Q: How does a small helical binder grip a surface that mixes greasy side chains with both positive and negative charges?

A: It has to cover the hydrophobic patches while leaving charged groups near a partner or in water. The target here is an FHA domain-containing protein from Strongyloidea, and the binder is a 73-residue minibinder. Every structure and binding outcome here comes from computation, not experiment.

Q: These are the starting sequences.

Target: MYLDIQSRTAFTVREEELLRGLDIGSNSCPDRAMMEELIKKYPEDFHSARTPQSLLDHWHILNSYGILTPGPQSATIDWELLERTYDLTGRVNFDETRALNAAAACDAREQEYARVVVQPVTGICSPATDVRATLRGRVVRYLVRTDRVVLGRSTPRDPVDLDLALEGPAEKVSRKQAVIARDPSTGQFEMTNVGARTIFVDGKALGTNNRTRLVDNSIVQIAIIRLVFRIGQ

Binder: DDDDDDDFDFSEYSPEELLRYLRRRLRKLRRLIRELRFAGPSEDYRFARRFFAYRLRRLRRFFRLFFIFFGGR

The two are predicted to dock like this:
């Protein structure tokens, strides 16, 4: 993976728009030749350090986040009809406004007792109490309100405290991937990898059952998900 | 590992477990979208909006499949 190349020269809005607009025909993904043609077509729009491989790597990241998919055309209408017909949400509100209001009320109650509060990375969010650390991604931030949290991918039977699927693609994240623990006597944080897949902290591999210190501004990488760890709020 | 968006195996879980799980995920996504809607335009806003829309679309697909399997098909 070319994370170092990508982190050195950030892709611009224009560059990502050109990748989003790439016509790959009936193919499931582009190839290097398509990316070479794209650079030739828009030489003034791409940073001079871009290569066909760097564009291809970034296309796959965007695709993993699901943002290359064209906007929905028909599924919203059919989905809303199905919700009204089959009572998908318990006390189903067939009106989208009523469904959002009901969901908001339930969320407010759950947030009061939550060990991890999840907020969008930007926007207006209610303050959270007793925040001991945060993990900030590109999409959401996780506010950790307890001394021990499990990171991973929630399933119907095995929920986790910090669900990484809310930040990004989680198919390569173990159900229980890592534990962050705070020592109350020292205030120091430590991450332990409890999953089968290697994760990275500050660029160093952290294998199964190994642990490392987390300091303010530590960068945690799990699959393609990158999070900045901050002590406090 | 698992793709929790497209190939969810409904046979591994009871209908009650699945419905509880799907409702919780829908509630969380809708809350995040509501909070994001109050943000001004920015690159972070546009990226998050696209990702949440993608996740919501896939979650709606899971709900549809749930009702096909348990709605008397």
């Amino acid at each position: 993976m070319y994370l170092d190349i990508q982190s050195r020269t950030a892709f611009t809005v224009r560059e990502e728009e050109l990748l989003r607009g790439l016509d790959i025909g009936s193919n499931s993904c582009p190839d290097r030749a398509m990316m070479e043609e794209l650079i030739k077509k828009y030489p003034e729009d791409f940073h001079s350090a871009r290569t066909p491989q760097s564009l291809l790597d970034h296309w796959h990241i965007l695709n993993s986040y699901g943002i290359l998919t064209p906007g929905p055309q028909s599924a919203t209408i059919d989905w809303e009809l199905l919700e009204r017909t089959y009572d998908l949400t318990g006390r189903v509100n067939f009106d989208e406004t009523r469904a959002l209001n009901a969901a908001a009320a339930c969320d407010a109650r759950e947030q009061e007792y939550a060990r991890v509060v999840v907020q969008p990375v930007t926007g207006i969010c209610s303050p959270a109490t007793d925040v001991r650390a945060t993990l900030r991604g590109r999409v959401v931030r996780y506010l950790v309100r307890t001394d021990r949290v499990v990171l991973g991918r929630s399933t119907p039977r095995d929920p986790v405290d910090l669900d990484l699927a809310l930040e990004g693609p989680a198919e390569k994240v173990s159900r229980k991937q890592a534990v962050i623990a705070r020592d109350p006597s020292t205030g120091q944080f430590e991450m332990t990898n409890v999953g089968a897949r290697t994760i990275f902290v500050d660029g160093k591999a952290l294998g199964t059952n190994n642990r490392t210190r987390l300091v303010d501004n530590s960068i945690v990488q799990i699959a393609i998900i990158r999070l900045v760890f901050r002590i406090g709020q | 590992d698992d793709d929790d968006d497209d190939d969810f195996d409904f046979s591994e879980y009871s209908p009650e477990e699945l419905l509880r799980y799907l409702r919780r995920r829908l509630r969380k996504l809708r809350r995040l979208i509501r909070e994001l809607r109050f943000a001004g335009p920015s690159e972070d806003y546009r990226f998050a909006r696209r990702f949440f829309a993608y996740r919501l679309r896939r979650l709606r697909r899971f709900f549809r499949l749930f009702f096909i399997f348990f709605g008397g098909r």

Each mutant edits the binder and is compared with the parent, the best design so far. Is predicted binding preserved, improved or reduced following A53Q?

A: Preserved. Neither alanine nor glutamine at this helix 2 position holds a steady contact. The pose shifts and binder R27 gains a salt bridge to target D107, to no net benefit. The parent stays.

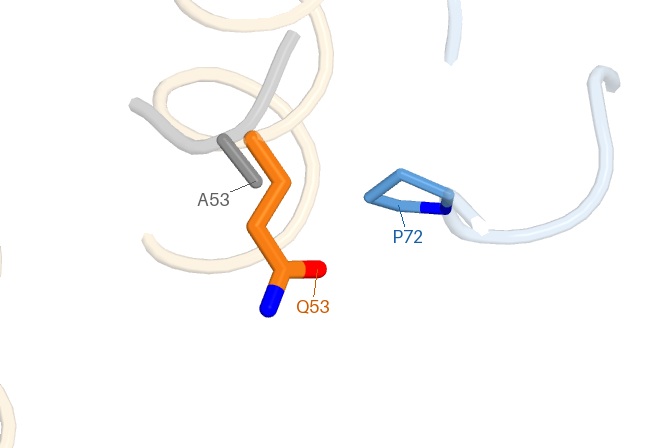
A53Q near target P72, with the old side chain gray, the new one orange and target residues blue. In every panel, a dashed line is a polar contact in that particular model; the description keeps to bonds found in a majority of the models.

Q: If we introduce R46D, should we expect the binder to improve?

A: Yes, improvement is expected. Neither residue at this helix 2 position steadily touches the target, but nearby binder D44 gains a salt bridge to target R136 and packing against target T122, while helix 1 loses some packing. Reversing a charge may make this arginine-rich binder more compatible with the target's arginines. R46D is carried forward.

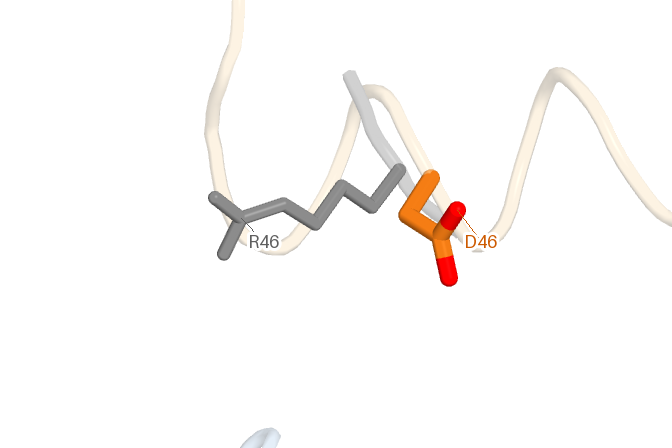
R46D, with no target residue close enough to be drawn.

Q: I only have budget for mutants predicted to bind better. Does D2Q/D6Y/F47Y qualify?

A: It doesn't; predicted binding goes down. The two aspartates, in the N-terminal loop, only graze the target. F47 in helix 2 rests against target Y65, I67, R138 and V139, whereas tyrosine keeps just the last two in a shifted pose. Its hydroxyl may suit this largely hydrophobic patch poorly, though F47Y is not tested alone.

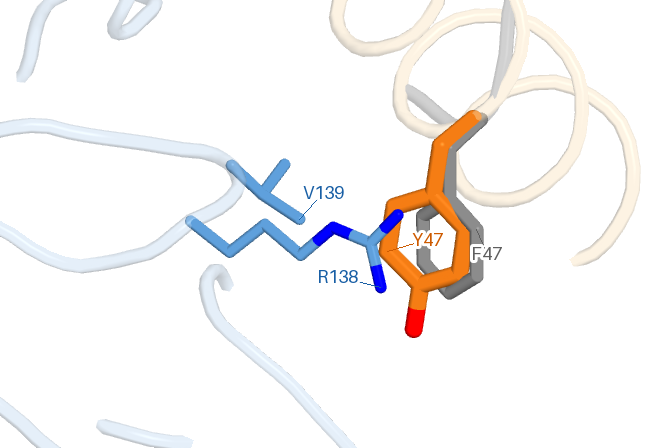
F47Y beside target R138 and V139, with the old binder laid onto the new pose.

Q: With L56Y, does the modelled binder become less sticky?

A: No, it is about equally sticky. The helix 2 leucine has no steady partner, while the larger tyrosine reaches target I77 and L82. Elsewhere, binder R25 loses its salt bridge to target D163, so gains and losses may cancel.

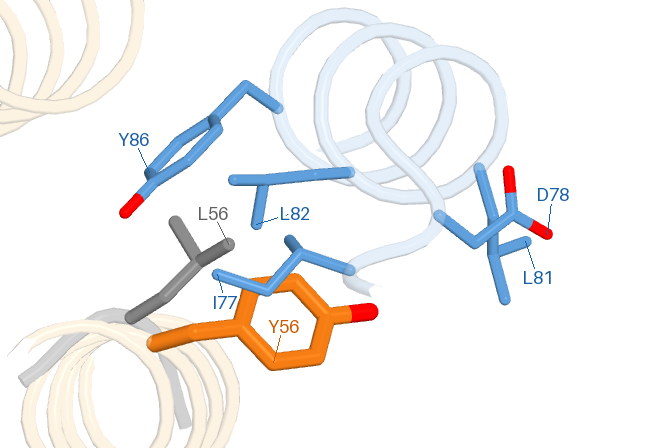
L56Y among target I77, D78, L81, L82 and Y86.

Q: Relative to the parent, is D4Y/R30P/E43Y predicted to be tighter or looser?

A: Much looser. Position 4 loses a glancing contact with target R153. In the loop between the helices, Y43 keeps target V13 and adds target E17. P30 packs against target W79 and L100, but proline lacks the backbone NH that helix 1 needs, making it a plausible culprit among the three. The pose moves, and binder D44 loses the contacts it gained earlier.

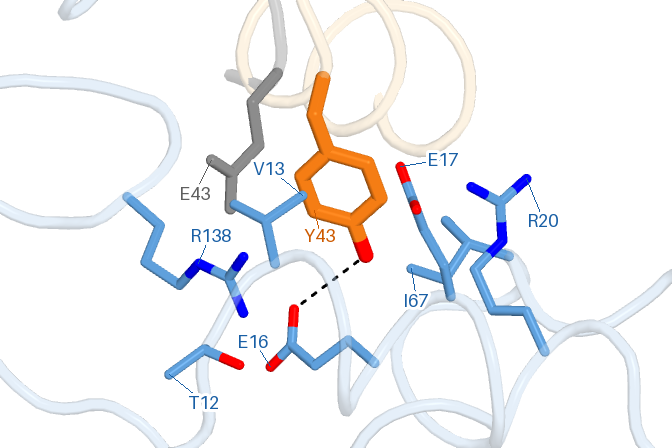
E43Y with surrounding target residues, including V13, E17, R20 and R138.

Q: Would D2P be a stronger or weaker candidate?

A: Neither; it seems equivalent in the prediction. D2 only brushes target E171 and R197, and proline holds no steady contact. This end of the loop appears tolerant.

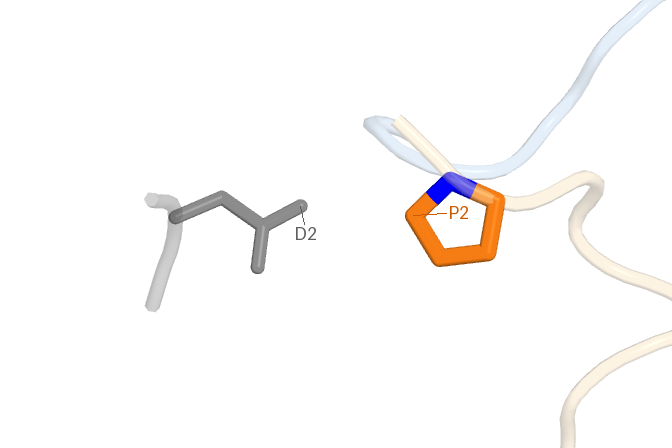
D2P, with the old binder laid onto the new pose and no target residue close enough to be drawn.

Q: Is predicted binding preserved, improved or reduced following R25E/E35P/F51L?

A: Greatly reduced. In helix 1, R25E turns a salt bridge with target D163 into a meeting of like charges, and P35 keeps touching target P120 but may distort the helix. In helix 2, F51 spans target Y65, V139, E167 and G168, whereas leucine only skims V139 in the shifted pose. Any of the three could contribute.

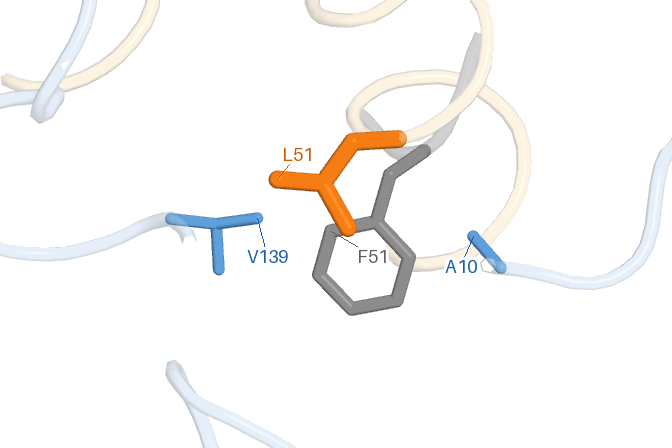
F51L near target A10 and V139, with the old binder laid onto the new pose.

Q: Should we expect F38Y to improve the binder?

A: No, expect no meaningful change. Near the end of helix 1, tyrosine meets target I124, which phenylalanine does not steadily reach in the parent. However, the pose shifts and binder D44 leaves target T122, perhaps offsetting the gain.

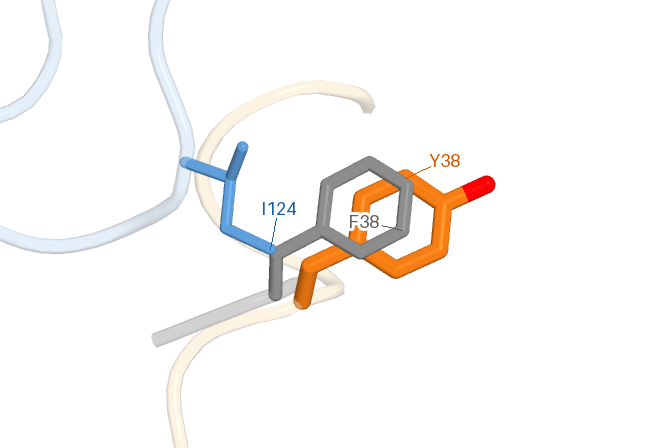
F38Y beside target I124.

Q: Does Y54M qualify for my budget?

A: It doesn't; predicted binding is flat. The helix 2 tyrosine lies against target Y65 and G66, and methionine keeps only G66. Binder R55 gains a hydrogen bond to the backbone of target G168. A ring seems optional at 54.

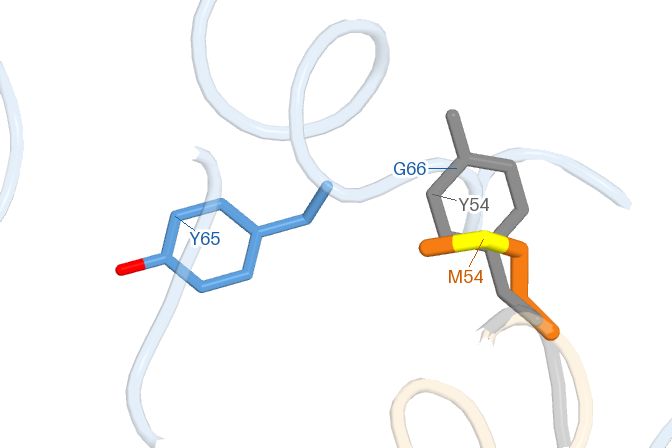
Y54M beside target Y65 and G66.

Q: With D2G/F51E/A53I, does the modelled binder become less sticky?

A: Yes, far less sticky. Position 2 gives up only faint contacts, and I53 gains packing against target I77 and W79. But E51 retains only V139 of the phenylalanine's partners, and as the pose moves, binder F47 also loses target Y65. Both replacements of F51 accompany large drops, suggesting that its broad, nonpolar ring matters, although neither is tested alone.

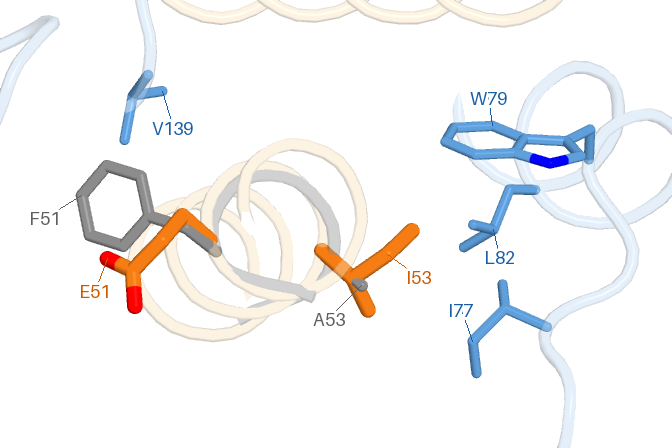
F51E and A53I with target I77, W79, L82 and V139, the old binder laid onto the new pose.

Q: Is Y21N/R55L/R57F predicted to be tighter or looser than the parent?

A: Far looser, and its placement is too uncertain to describe new contacts. In the parent, Y21 in helix 1 lies along target S154, T155 and P156 and hydrogen-bonds to the S154 backbone. In helix 2, R55 bonds to the backbone of target A165, and R57 grazes target G66. Asparagine probably cannot cover what the tyrosine does, but the cause remains unresolved.

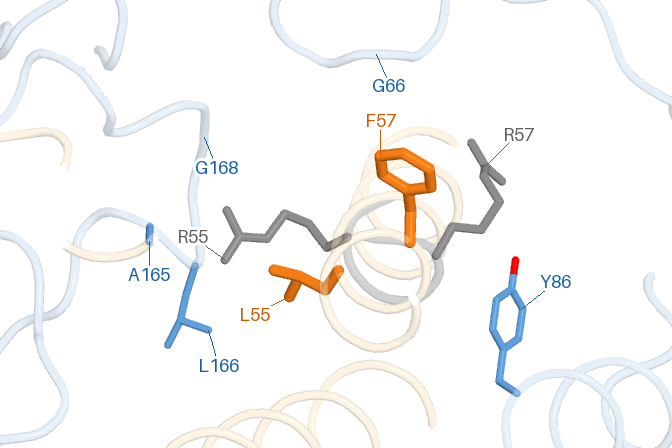
R57F and R55L near target G66, A165, L166 and G168, with the mutant laid onto the parent's pose.

Q: Would K28L/A53Q/R55Q be a stronger or weaker candidate?

A: Stronger, the prediction suggests. In helix 1, L28 packs against target L166 as lysine does, but without bringing a charge to that greasy side chain. Q53 brushes target S74, and Q55 trades the hydrogen bond to target A165 for light contact. The pose shifts, and binder F67 gains target Y86. A53Q alone makes no difference earlier, so the better hydrophobic match or reduced positive charge may be responsible. All three edits join R46D in the new parent.

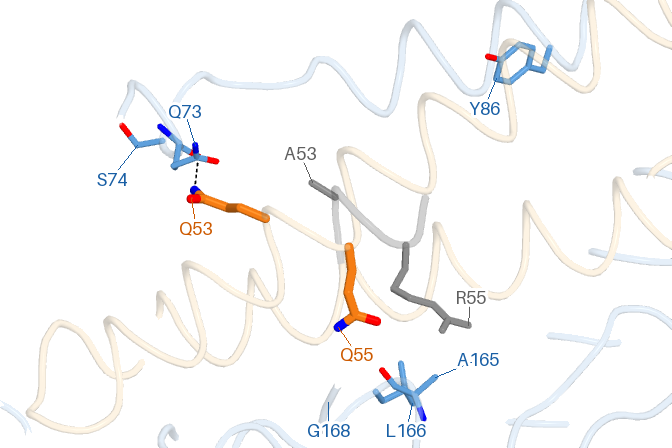
R55Q and A53Q with nearby target residues, including S74, A165 and L166.

Q: Is predicted binding preserved, improved or reduced following D5Y/P15E/L56Y?

A: Preserved. Position 5 goes from no steady contact to packing against target R153, A165 and A170, while position 15 in helix 1 stays off the interface. Y56 again reaches target I77 and L82, and hydrogen-bonds to the backbone of target D78. The contacts don't explain why these additions bring no gain.

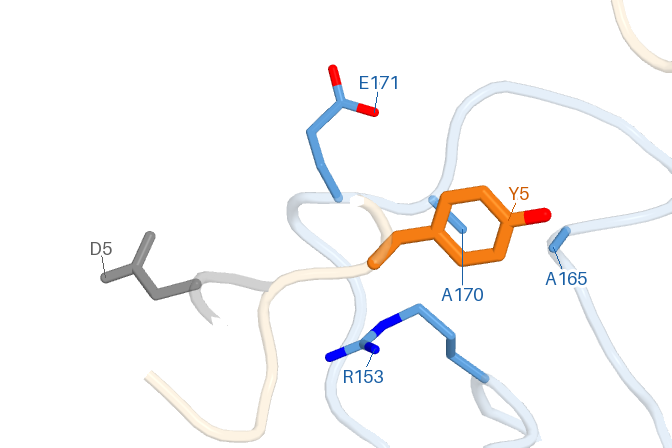
D5Y among target R153, A165, A170 and E171, with the old binder laid onto the new pose.

Q: If we introduce R25K, should we expect improvement?

A: No, expect little change. Lysine keeps the positive charge, but the salt bridge to target D163 fades to a glancing contact. Binder D44 gains one to target R138. The pairing at 25 seems dispensable, though the earlier charge reversal may still be harmful.

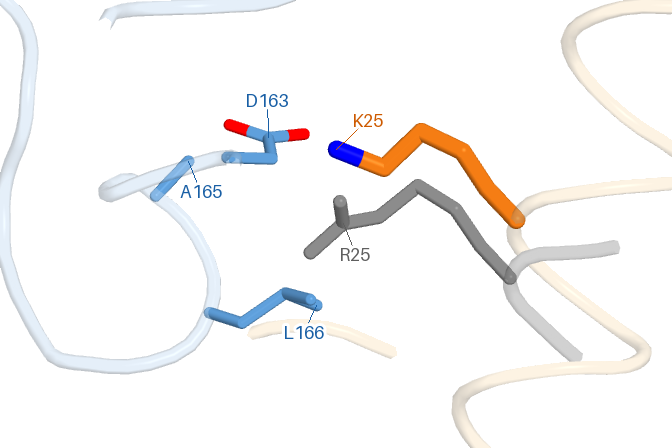
R25K near target D163, A165 and L166.

Q: Does R23Y qualify as a predicted improvement?

A: It doesn't; computed binding is flat. This helix 1 position exchanges packing against target L100 for target Y86 as the pose shifts, apparently an even trade.

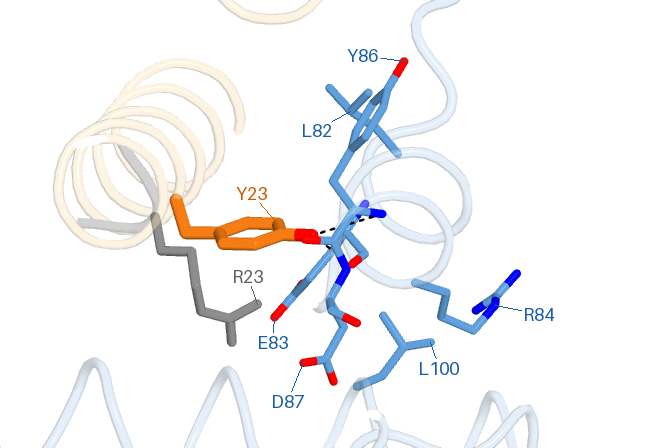
R23Y with surrounding target residues, including E83, Y86 and L100.

Q: Which design is best overall?

A: The one carrying K28L/R46D/A53Q/R55Q. It is predicted to bind better than the start, with a confidently modelled interface.

Final binder: DDDDDDDFDFSEYSPEELLRYLRRRLRLLRRLIRELRFAGPSEDYDFARRFFQYQLRRLRRFFRLFFIFFGGR

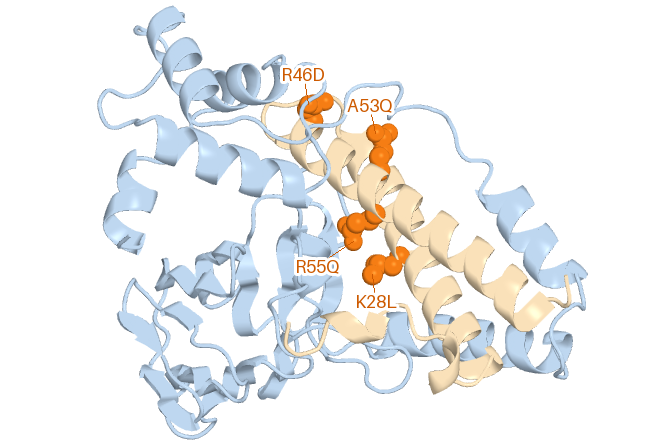
The final complex, with the target pale blue, the binder pale orange and side chains that differ from the start as orange spheres.

Q: What does this target want from a binder?

A: The predictions favor a hydrophobic center. Binder F47, F51 and F52 cover the patch around target Y65, I67, V139 and V140, with phenylalanine apparently preferred at 47 and 51. Binder L28, L32 and L36 supply aliphatic packing against target L166, V118 and P120, while the ring of binder Y21 lies on target T155 and P156.

Around that center, they favor complementary charges: binder E17 meets target R157, binder R24, R25 and R30 meet target E110, D163 and E83, and the acidic N-terminal loop faces target arginines. Position 46 does better with aspartate than arginine, while 2, 23, 38, 54 and 56 tolerate the edits tried without predicted gain.

The changes to avoid, inferred only from combined edits, are prolines within helix 1, an acid facing target D163, and loss of the rings at 21 and 51.